# Fitting an antibody to a charged patch on a Mop domain

Charged side chains are well solvated by water, so a binder that covers them must offer something in exchange. The site considered here, on a Mop domain-containing protein from Helicobacter suis, poses this problem with both signs of charge. Lysines, an arginine and glutamates lie among small hydrophobic patches and exposed backbone, spread over strands, loops and a helix.

The target sequence: MFSARNQLEAKIVEIKEGVVNSLIVGELQSKEIIKAIITADSQKALELAVGKRVLYLFKASSIIIAKGEDQVKCPNAKDIWAS

The starting binder, an antibody Fv: VH: QVQLQQSGAELVKPGASVKLSCKASGYTFTHYNMYWVKQRPGQGLEWIGEINSQSGTTNFNEKFKSKATLTVDKSSSTAYMQLSSLTSEDSAVYYCTRIGQRSYWGQGTLVTVSA VL: DIQMTQSPASLSVSVGETVTITCRASENIYNDVAWYQQKQGKSPQLLVYAADRLADGVPSRFSGSGSGTQYSLKINSLQSEDFGSYYCQHHDNYSLTFGGGTKLEIK

Computed backbone of the complex, before any changes:
Amino acid sequence: MFSARNQLEAKIVEIKEGVVNSLIVGELQSKEIIKAIITADSQKALELAVGKRVLYLFKASSIIIAKGEDQVKCPNAKDIWAS
Amino acid sequence: QVQLQQSGAELVKPGASVKLSCKASGYTFTHYNMYWVKQRPGQGLEWIGEINSQSGTTNFNEKFKSKATLTVDKSSSTAYMQLSSLTSEDSAVYYCTRIGQRSYWGQGTLVTVSA
Amino acid sequence: DIQMTQSPASLSVSVGETVTITCRASENIYNDVAWYQQKQGKSPQLLVYAADRLADGVPSRFSGSGSGTQYSLKINSLQSEDFGSYYCQHHDNYSLTFGGGTKLEIK
């Protein structure tokens, strides 16, 4: 059993559609960027459109913590999930 | 180049229907909802409704729910609005608009309802 | 639905003056505010989005501000090409709402 304990509301600012997957770029109220990769079918089924608000849900196990100068040297806050 | 090209002006009689078109180019049509806006002469902007360009699902301002019908044709990247049972209150300029960080507007279609 | 109350309804000002137009939302709208300029006979054009971000190509004499329920558009050093109508706009998943508009006339 698992649950998505983390949820962030964001406004979709860009959709990058691939053949199988789509990248959904959202902007938080803080103006920081969050990204999710979902299937192209899910993008269509959810009726996603730029300008609409959605929730980004993720498991606690998917979060990587960086401390100190490593985070300061990150060029973009939206990369925090990749490392 | 994002462009929204609307159909030409309409002169119609009361009780008739009219179908307006909005052809989109320069962007991925299915990634943005299309919005329709009414502006009577000398008056402000009034939202009519929106349509999801991928699914055709619509959402309306309650005031216009029985007046307007929205459709899309994905193959031609064209949105349509039909206005029914026209009265003088429907005489206005009608815009289509794609809203996002960059918003783009059609040039407007003048509808004149005259006996 | 959220209502947007825009003021003033009209202004008559001289070139070079500073103008402020305000918009009040009926509830917190979390900076989801855009501002549009509409010149007579033309389509509206985006000036500001997300409360305080200038759209591409908009002169820096325009600025947006606000939070919560109170938002403003400011025009510094008004130019003759700035006359026209101005609208605030809020957009959420369920509705699109415009303020009543402000007609800006040059003395």

Residues are numbered sequentially along each chain, without an antibody numbering scheme, and binder residues are labelled VH or VL. All structures and binding changes come from a model's prediction and assessment of each mutant's interface, not from measurement. Each mutant is made from and compared with the baseline, the best design up to that point.

## The central loop and neighboring strands

The first mutant combines VH p.Asn52Val with VL p.Asp92Gln and is predicted to be very harmful. In the baseline, VH Asn52 of CDR-H2 hydrogen bonds to the backbone of target Glu47, in a loop, while VL Asp92 of CDR-L3 only grazes target Lys52. The mutant cannot be placed reliably on the target, so its contacts are unknown. Valine has no side-chain donor, and glutamine removes a negative charge near a lysine. Either change could be responsible, and neither is kept.

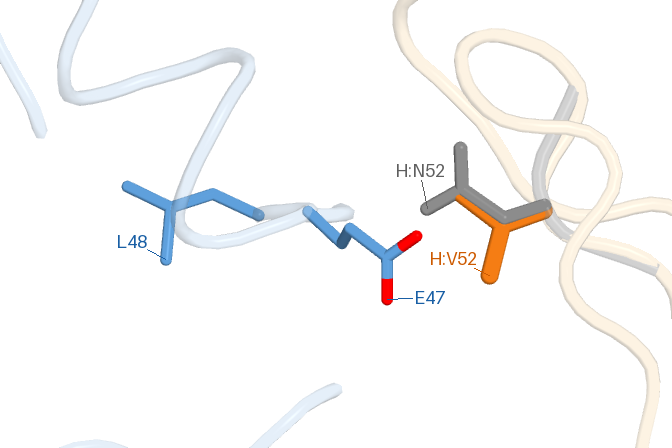
VH p.Asn52Val is overlaid on the earlier pose beside target Glu47 and Leu48, with the old side chain gray, the new one orange and target residues blue. These views use one predicted model apiece and draw its polar contacts as dashes; the description keeps to bonds found in a majority of the models.

The calculation strongly disfavors VL p.Asn93Leu, in CDR-L3. The asparagine lies against target Lys52 and Arg53, hydrogen bonding through its own backbone to the former and through its side chain to the backbone of the latter. Leucine is similar in size but lacks the amide, and it yields no dependable binding geometry. The polar link to the target strand probably helps to position this loop, and asparagine stays.

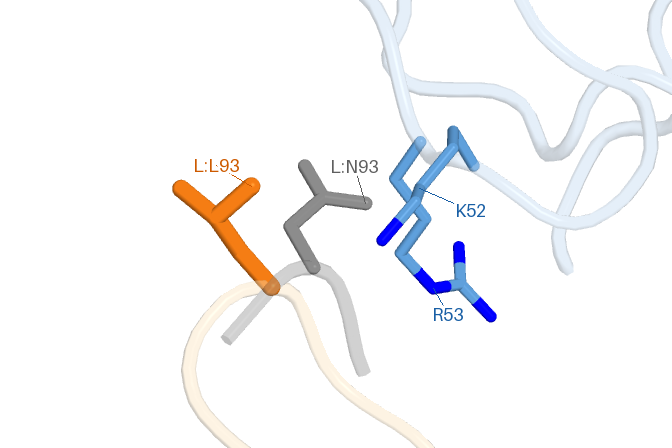
VL p.Asn93Leu is superimposed on the earlier pose, with target Lys52 and Arg53.

In CDR-L1, VL p.Asp32Ala is predicted to do great harm. The aspartate forms salt bridges with target Lys11 and Arg53, both on strands. With alanine, the model finds no convincing arrangement of the complex, plausibly because a methyl group cannot compensate these neighboring positive charges. The starting design remains the baseline.

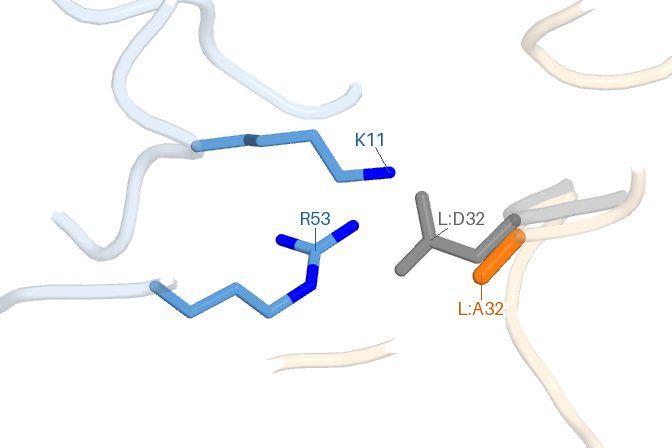
VL p.Asp32Ala is placed on the earlier pose next to target Lys11 and Arg53.

## The hydrophobic patch and the rim

The pair VH p.His31Val and VH p.Gln101Met is favored by the calculation. In CDR-H1, VH His31 rests against target Ile15 and hydrogen bonds to target Glu17. Valine packs against both and preserves a backbone-to-backbone hydrogen bond with target Val50. In CDR-H3, methionine keeps the glutamine's contact with target Val13 and also reaches target Lys11. Elsewhere, VH Thr30 takes up hydrogen bonding to target Glu17, while VH Ser55 loses its hydrogen bond and packing with target Glu47.

A flexible, nonpolar methionine may suit a surface made of valine and the hydrocarbon stem of lysine, but the effects of the two mutations cannot be separated. Both enter the baseline.

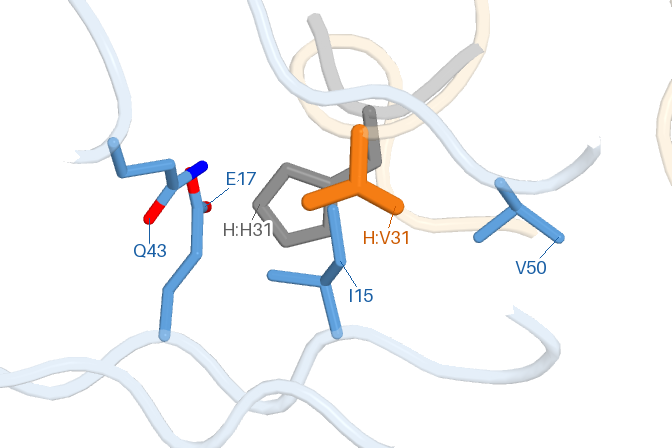
VH p.His31Val is shown with target Ile15, Glu17, Gln43 and Val50.

VL p.Tyr30Trp, in CDR-L1, is predicted to be helpful. Tyrosine makes only glancing contact with target Gln29 and Arg53. Tryptophan settles against target Gln29, a loop residue, and its backbone forms a hydrogen bond to it. The larger ring seems to span a gap that tyrosine leaves open, and the mutation is carried forward.

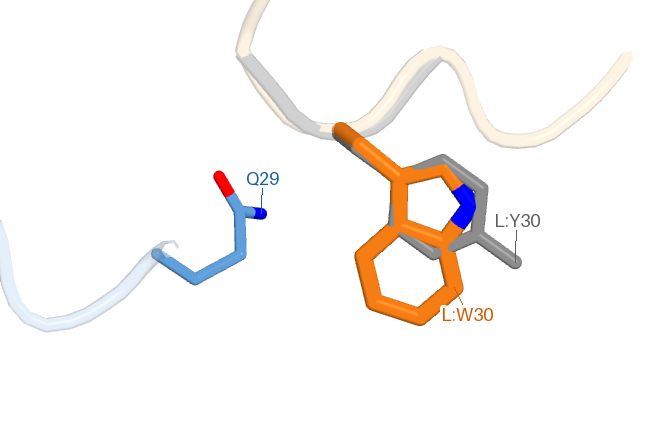
VL p.Tyr30Trp appears beside target Gln29, with the old binder overlaid on the new pose.

The CDR-H3 mutation VH p.Gly100Arg is heavily disfavored in the calculation. Glycine sits just within reach of target Val50 and Gly51. Arginine presses against target Gly51 but brings its positive charge close to target Lys11. Although VL Asp32 gains packing with that lysine, VH Tyr35 loses a hydrogen bond to target Lys52. Charge repulsion and crowding are both reasonable explanations, and glycine is retained.

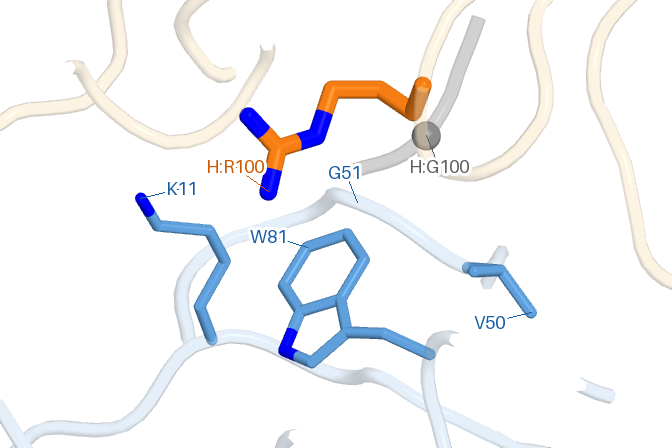
VH p.Gly100Arg is drawn among target Lys11, Val50, Gly51 and Trp81.

VH p.Thr28Gly is predicted to be harmless, with no appreciable gain. This CDR-H1 threonine merely brushes target Glu17, and glycine makes no lasting contact. There is apparently little to lose at this position, and the baseline is unchanged.

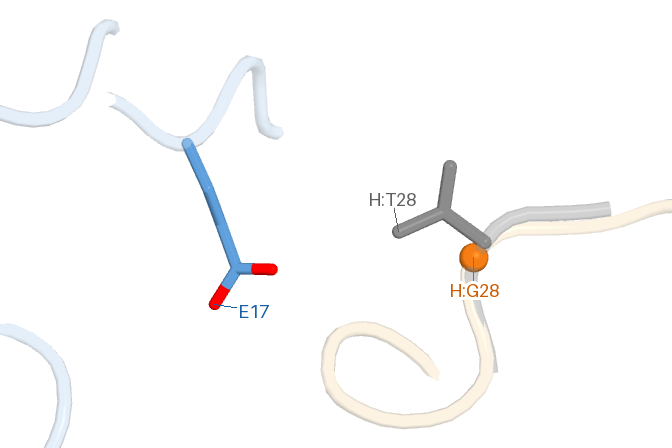
VH p.Thr28Gly is shown near target Glu17.

## The basic pair and the surface under CDR-H1

VL p.Asp32Ala, now made in the baseline containing VH Val31, VH Met101 and VL Trp30, is again predicted to be very harmful. Removing the carboxylate that bridges target Lys11 and Arg53 once more leaves the complex without a trustworthy geometry. The added packing nearby does not appear to substitute for those salt bridges, so aspartate stays.

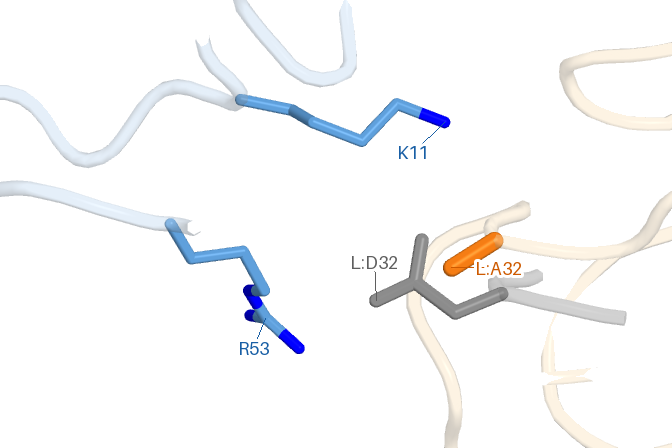
VL p.Asp32Ala is drawn with target Lys11 and Arg53.

The calculation is essentially indifferent to VH p.Ile99Val, in CDR-H3. Both side chains only skim target Val50, which suggests that the extra carbon of isoleucine contributes little to the interface. The baseline keeps isoleucine.

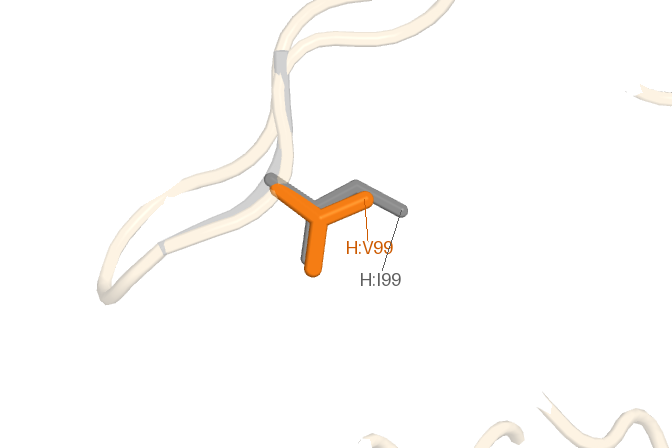
VH p.Ile99Val is shown with no target residue close enough to draw.

VH p.Thr30Ile, in CDR-H1, is predicted to be neutral. The threonine's hydrogen bond to target Glu17 gives way to packing by isoleucine. That glutamate also loses its contact with VH Val31 and its hydrogen bond from VH Gln54, which bonds to target Gln43 instead. These exchanges may roughly cancel, or the contacts with target Glu17 may simply be worth little. The mutation is not adopted.

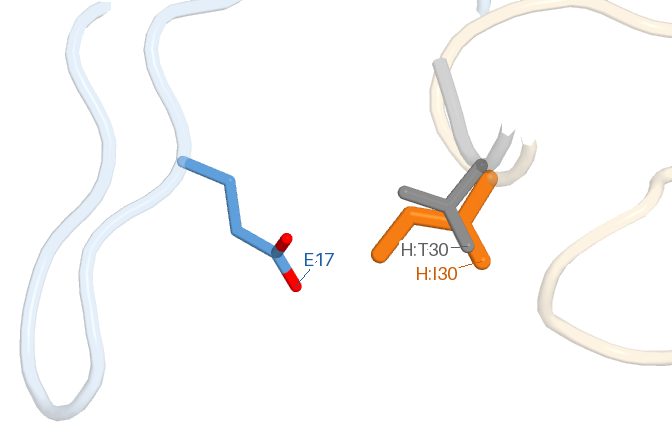
VH p.Thr30Ile appears next to target Glu17.

Together, VH p.Val31Ala and VH p.Tyr32Phe are predicted to be harmless but no improvement. Alanine gives up packing against target Ile15 and Glu17 while keeping the backbone hydrogen bond to target Val50. Phenylalanine lies against that valine as tyrosine does. Meanwhile, VH Asn52 gains a hydrogen bond to the backbone of target Leu48, and VH Gln54 loses its bond to target Glu17. The preserved backbone bond and aromatic ring may be what matter most here, although the mutations could offset each other. Neither is kept.

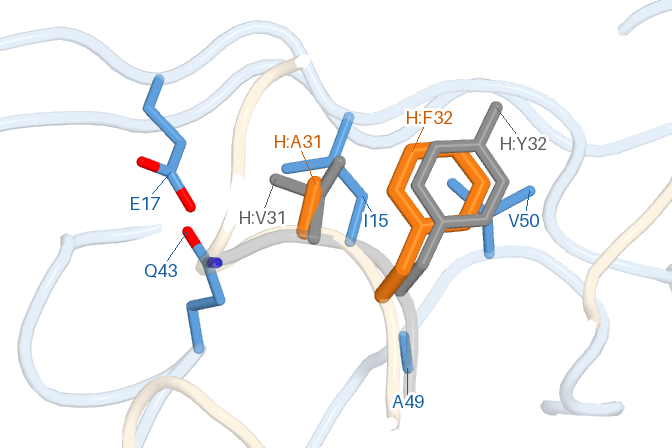
VH p.Val31Ala and VH p.Tyr32Phe are shown with target Ile15, Glu17, Gln43, Ala49 and Val50.

## Charges in CDR-L1 and CDR-H3

VL p.Asp32Glu is disfavored by the calculation. Glutamate retains the salt bridges to target Lys11 and Arg53, and the contact that disappears is in the other chain, between VH Ser55 and target Lys44. Accommodating an extra methylene may shift the whole Fv a little. The penalty is smaller than for alanine, suggesting that charge matters most and that length refines the fit. Aspartate remains.

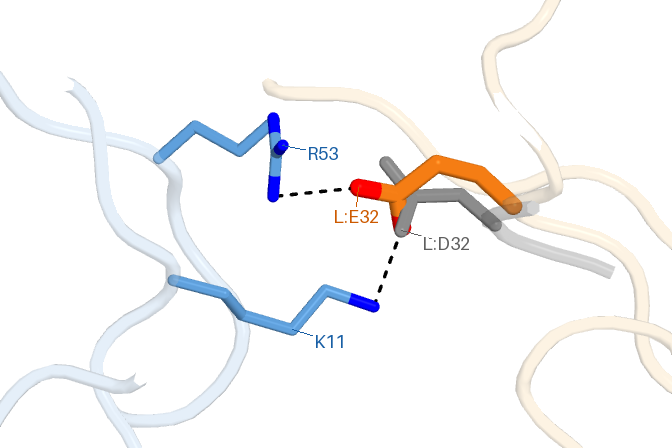
VL p.Asp32Glu is shown beside target Lys11 and Arg53.

In CDR-H3, VH p.Arg102Glu is predicted to be harmful. Neither arginine nor glutamate makes a persistent contact with the target, though VH Ser55 again loses its packing against target Lys44. The local contacts do not explain the result, and the charge reversal is discarded.

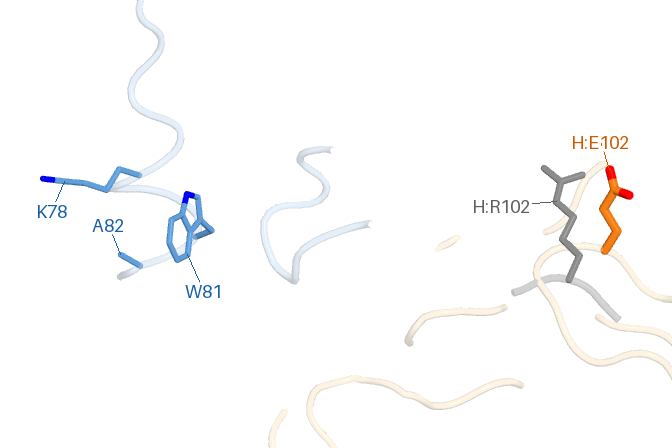
VH p.Arg102Glu is drawn with target Lys78, Trp81 and Ala82.

Combining VH p.Thr28Phe with VL p.Asp32Arg gives a mutant that the calculation strongly disfavors. The threonine has only marginal contact with target Glu17, whereas the aspartate pairs with target Lys11 and Arg53. No reliable complex emerges after the substitutions. Placing a cation against two others is the likelier cause, given the other mutants at VL position 32, but a contribution from phenylalanine cannot be excluded. The baseline stands.

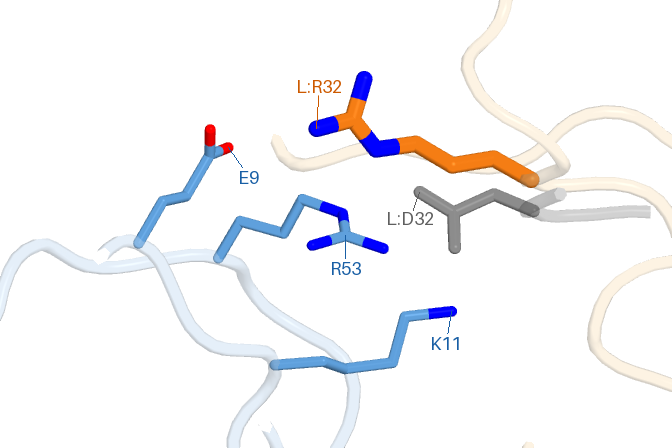
VL p.Asp32Arg is overlaid on the earlier pose near target Glu9, Lys11 and Arg53.

## CDR-H2 at the helix and loop

VH p.Asn52Leu is predicted to be harmful. Leucine packs against target Glu47 but cannot reproduce the asparagine's hydrogen bond to its backbone, and the contact between VH Ser55 and target Lys44 is lost. Covering a backbone polar group without supplying a partner is probably costly. The earlier mutant with valine here fits this reading, although it also carries a second mutation. Asparagine is retained.

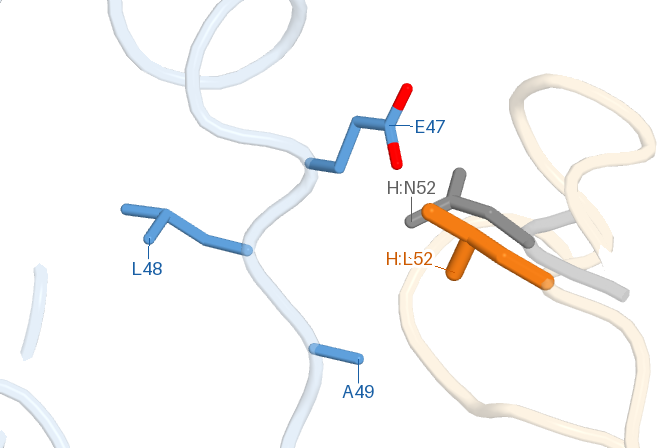
VH p.Asn52Leu is shown with target Glu47, Leu48 and Ala49.

The calculation favors VH p.Gln54Asn. Glutamine hydrogen bonds to target Glu17 and leans on target Lys44 in the helix, while the shorter asparagine keeps only the lysine contact. New hydrogen bonds reach the target backbone, from VH Asn52 to Leu48 and from VL His91 to Gly51, although VL Asn93 loses its packing against target Arg53. Shortening the side chain may let the Fv sit better along this stretch of backbone. The mutation joins the baseline.

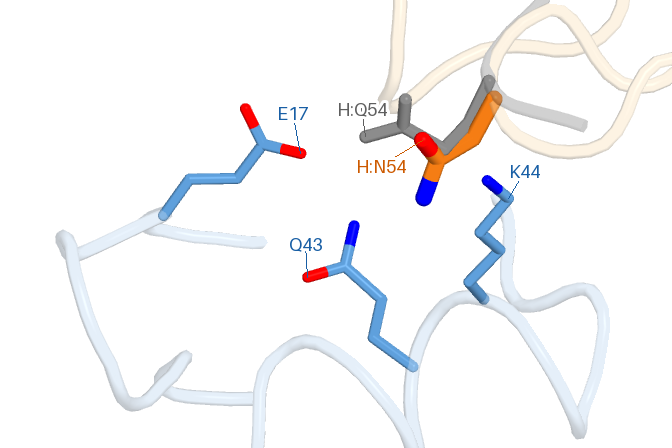
VH p.Gln54Asn is drawn with target Glu17, Gln43 and Lys44.

## The interface as a whole

The best design carries VH p.His31Val, VH p.Gln54Asn, VH p.Gln101Met and VL p.Tyr30Trp. The calculation favors it over the start by a wide margin and models its interface with confidence.

Its sequence: VH: QVQLQQSGAELVKPGASVKLSCKASGYTFTVYNMYWVKQRPGQGLEWIGEINSNSGTTNFNEKFKSKATLTVDKSSSTAYMQLSSLTSEDSAVYYCTRIGMRSYWGQGTLVTVSA VL: DIQMTQSPASLSVSVGETVTITCRASENIWNDVAWYQQKQGKSPQLLVYAADRLADGVPSRFSGSGSGTQYSLKINSLQSEDFGSYYCQHHDNYSLTFGGGTKLEIK

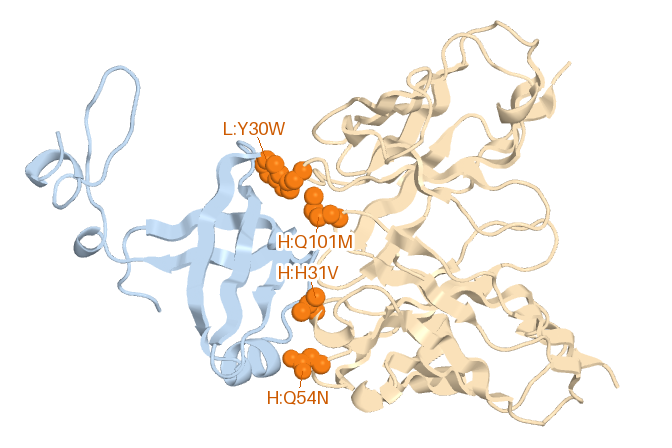
The whole final complex is shown with the target pale blue, the binder pale orange and the side chains that differ from the start as orange spheres.

The predictions favor a binder anchored by closely matched polar groups. VL position 32 calls for a short acidic side chain facing target Lys11 and Arg53, with aspartate preferred to glutamate. Asparagines at VL 93 and VH 52 supply amides for the target backbone, the former at Arg53 and the latter at Glu47 and Leu48. Salt bridges from VH Glu50 to target Lys52 and from VL Arg53 to target Glu27 persist in the model, but no mutant tests them.

Around these anchors, the predictions favor tryptophan at VL 30 against target Gln29 and a short amide at VH 54 against target Lys44. Methionine at VH 101, over target Lys11 and Val13, is favored jointly with valine at VH 31, beside target Ile15. The substitutions tried at VH 28 (glycine), 30 and 99 make little computed difference, as does the alanine and phenylalanine pair at VH 31 and 32.

The changes predicted to be worth avoiding are removing the negative charge at VL 32, replacing the backbone-binding asparagines with hydrophobic residues, reversing the charge of VH Arg102, and putting a bulky cation in place of VH Gly100, close to target Lys11.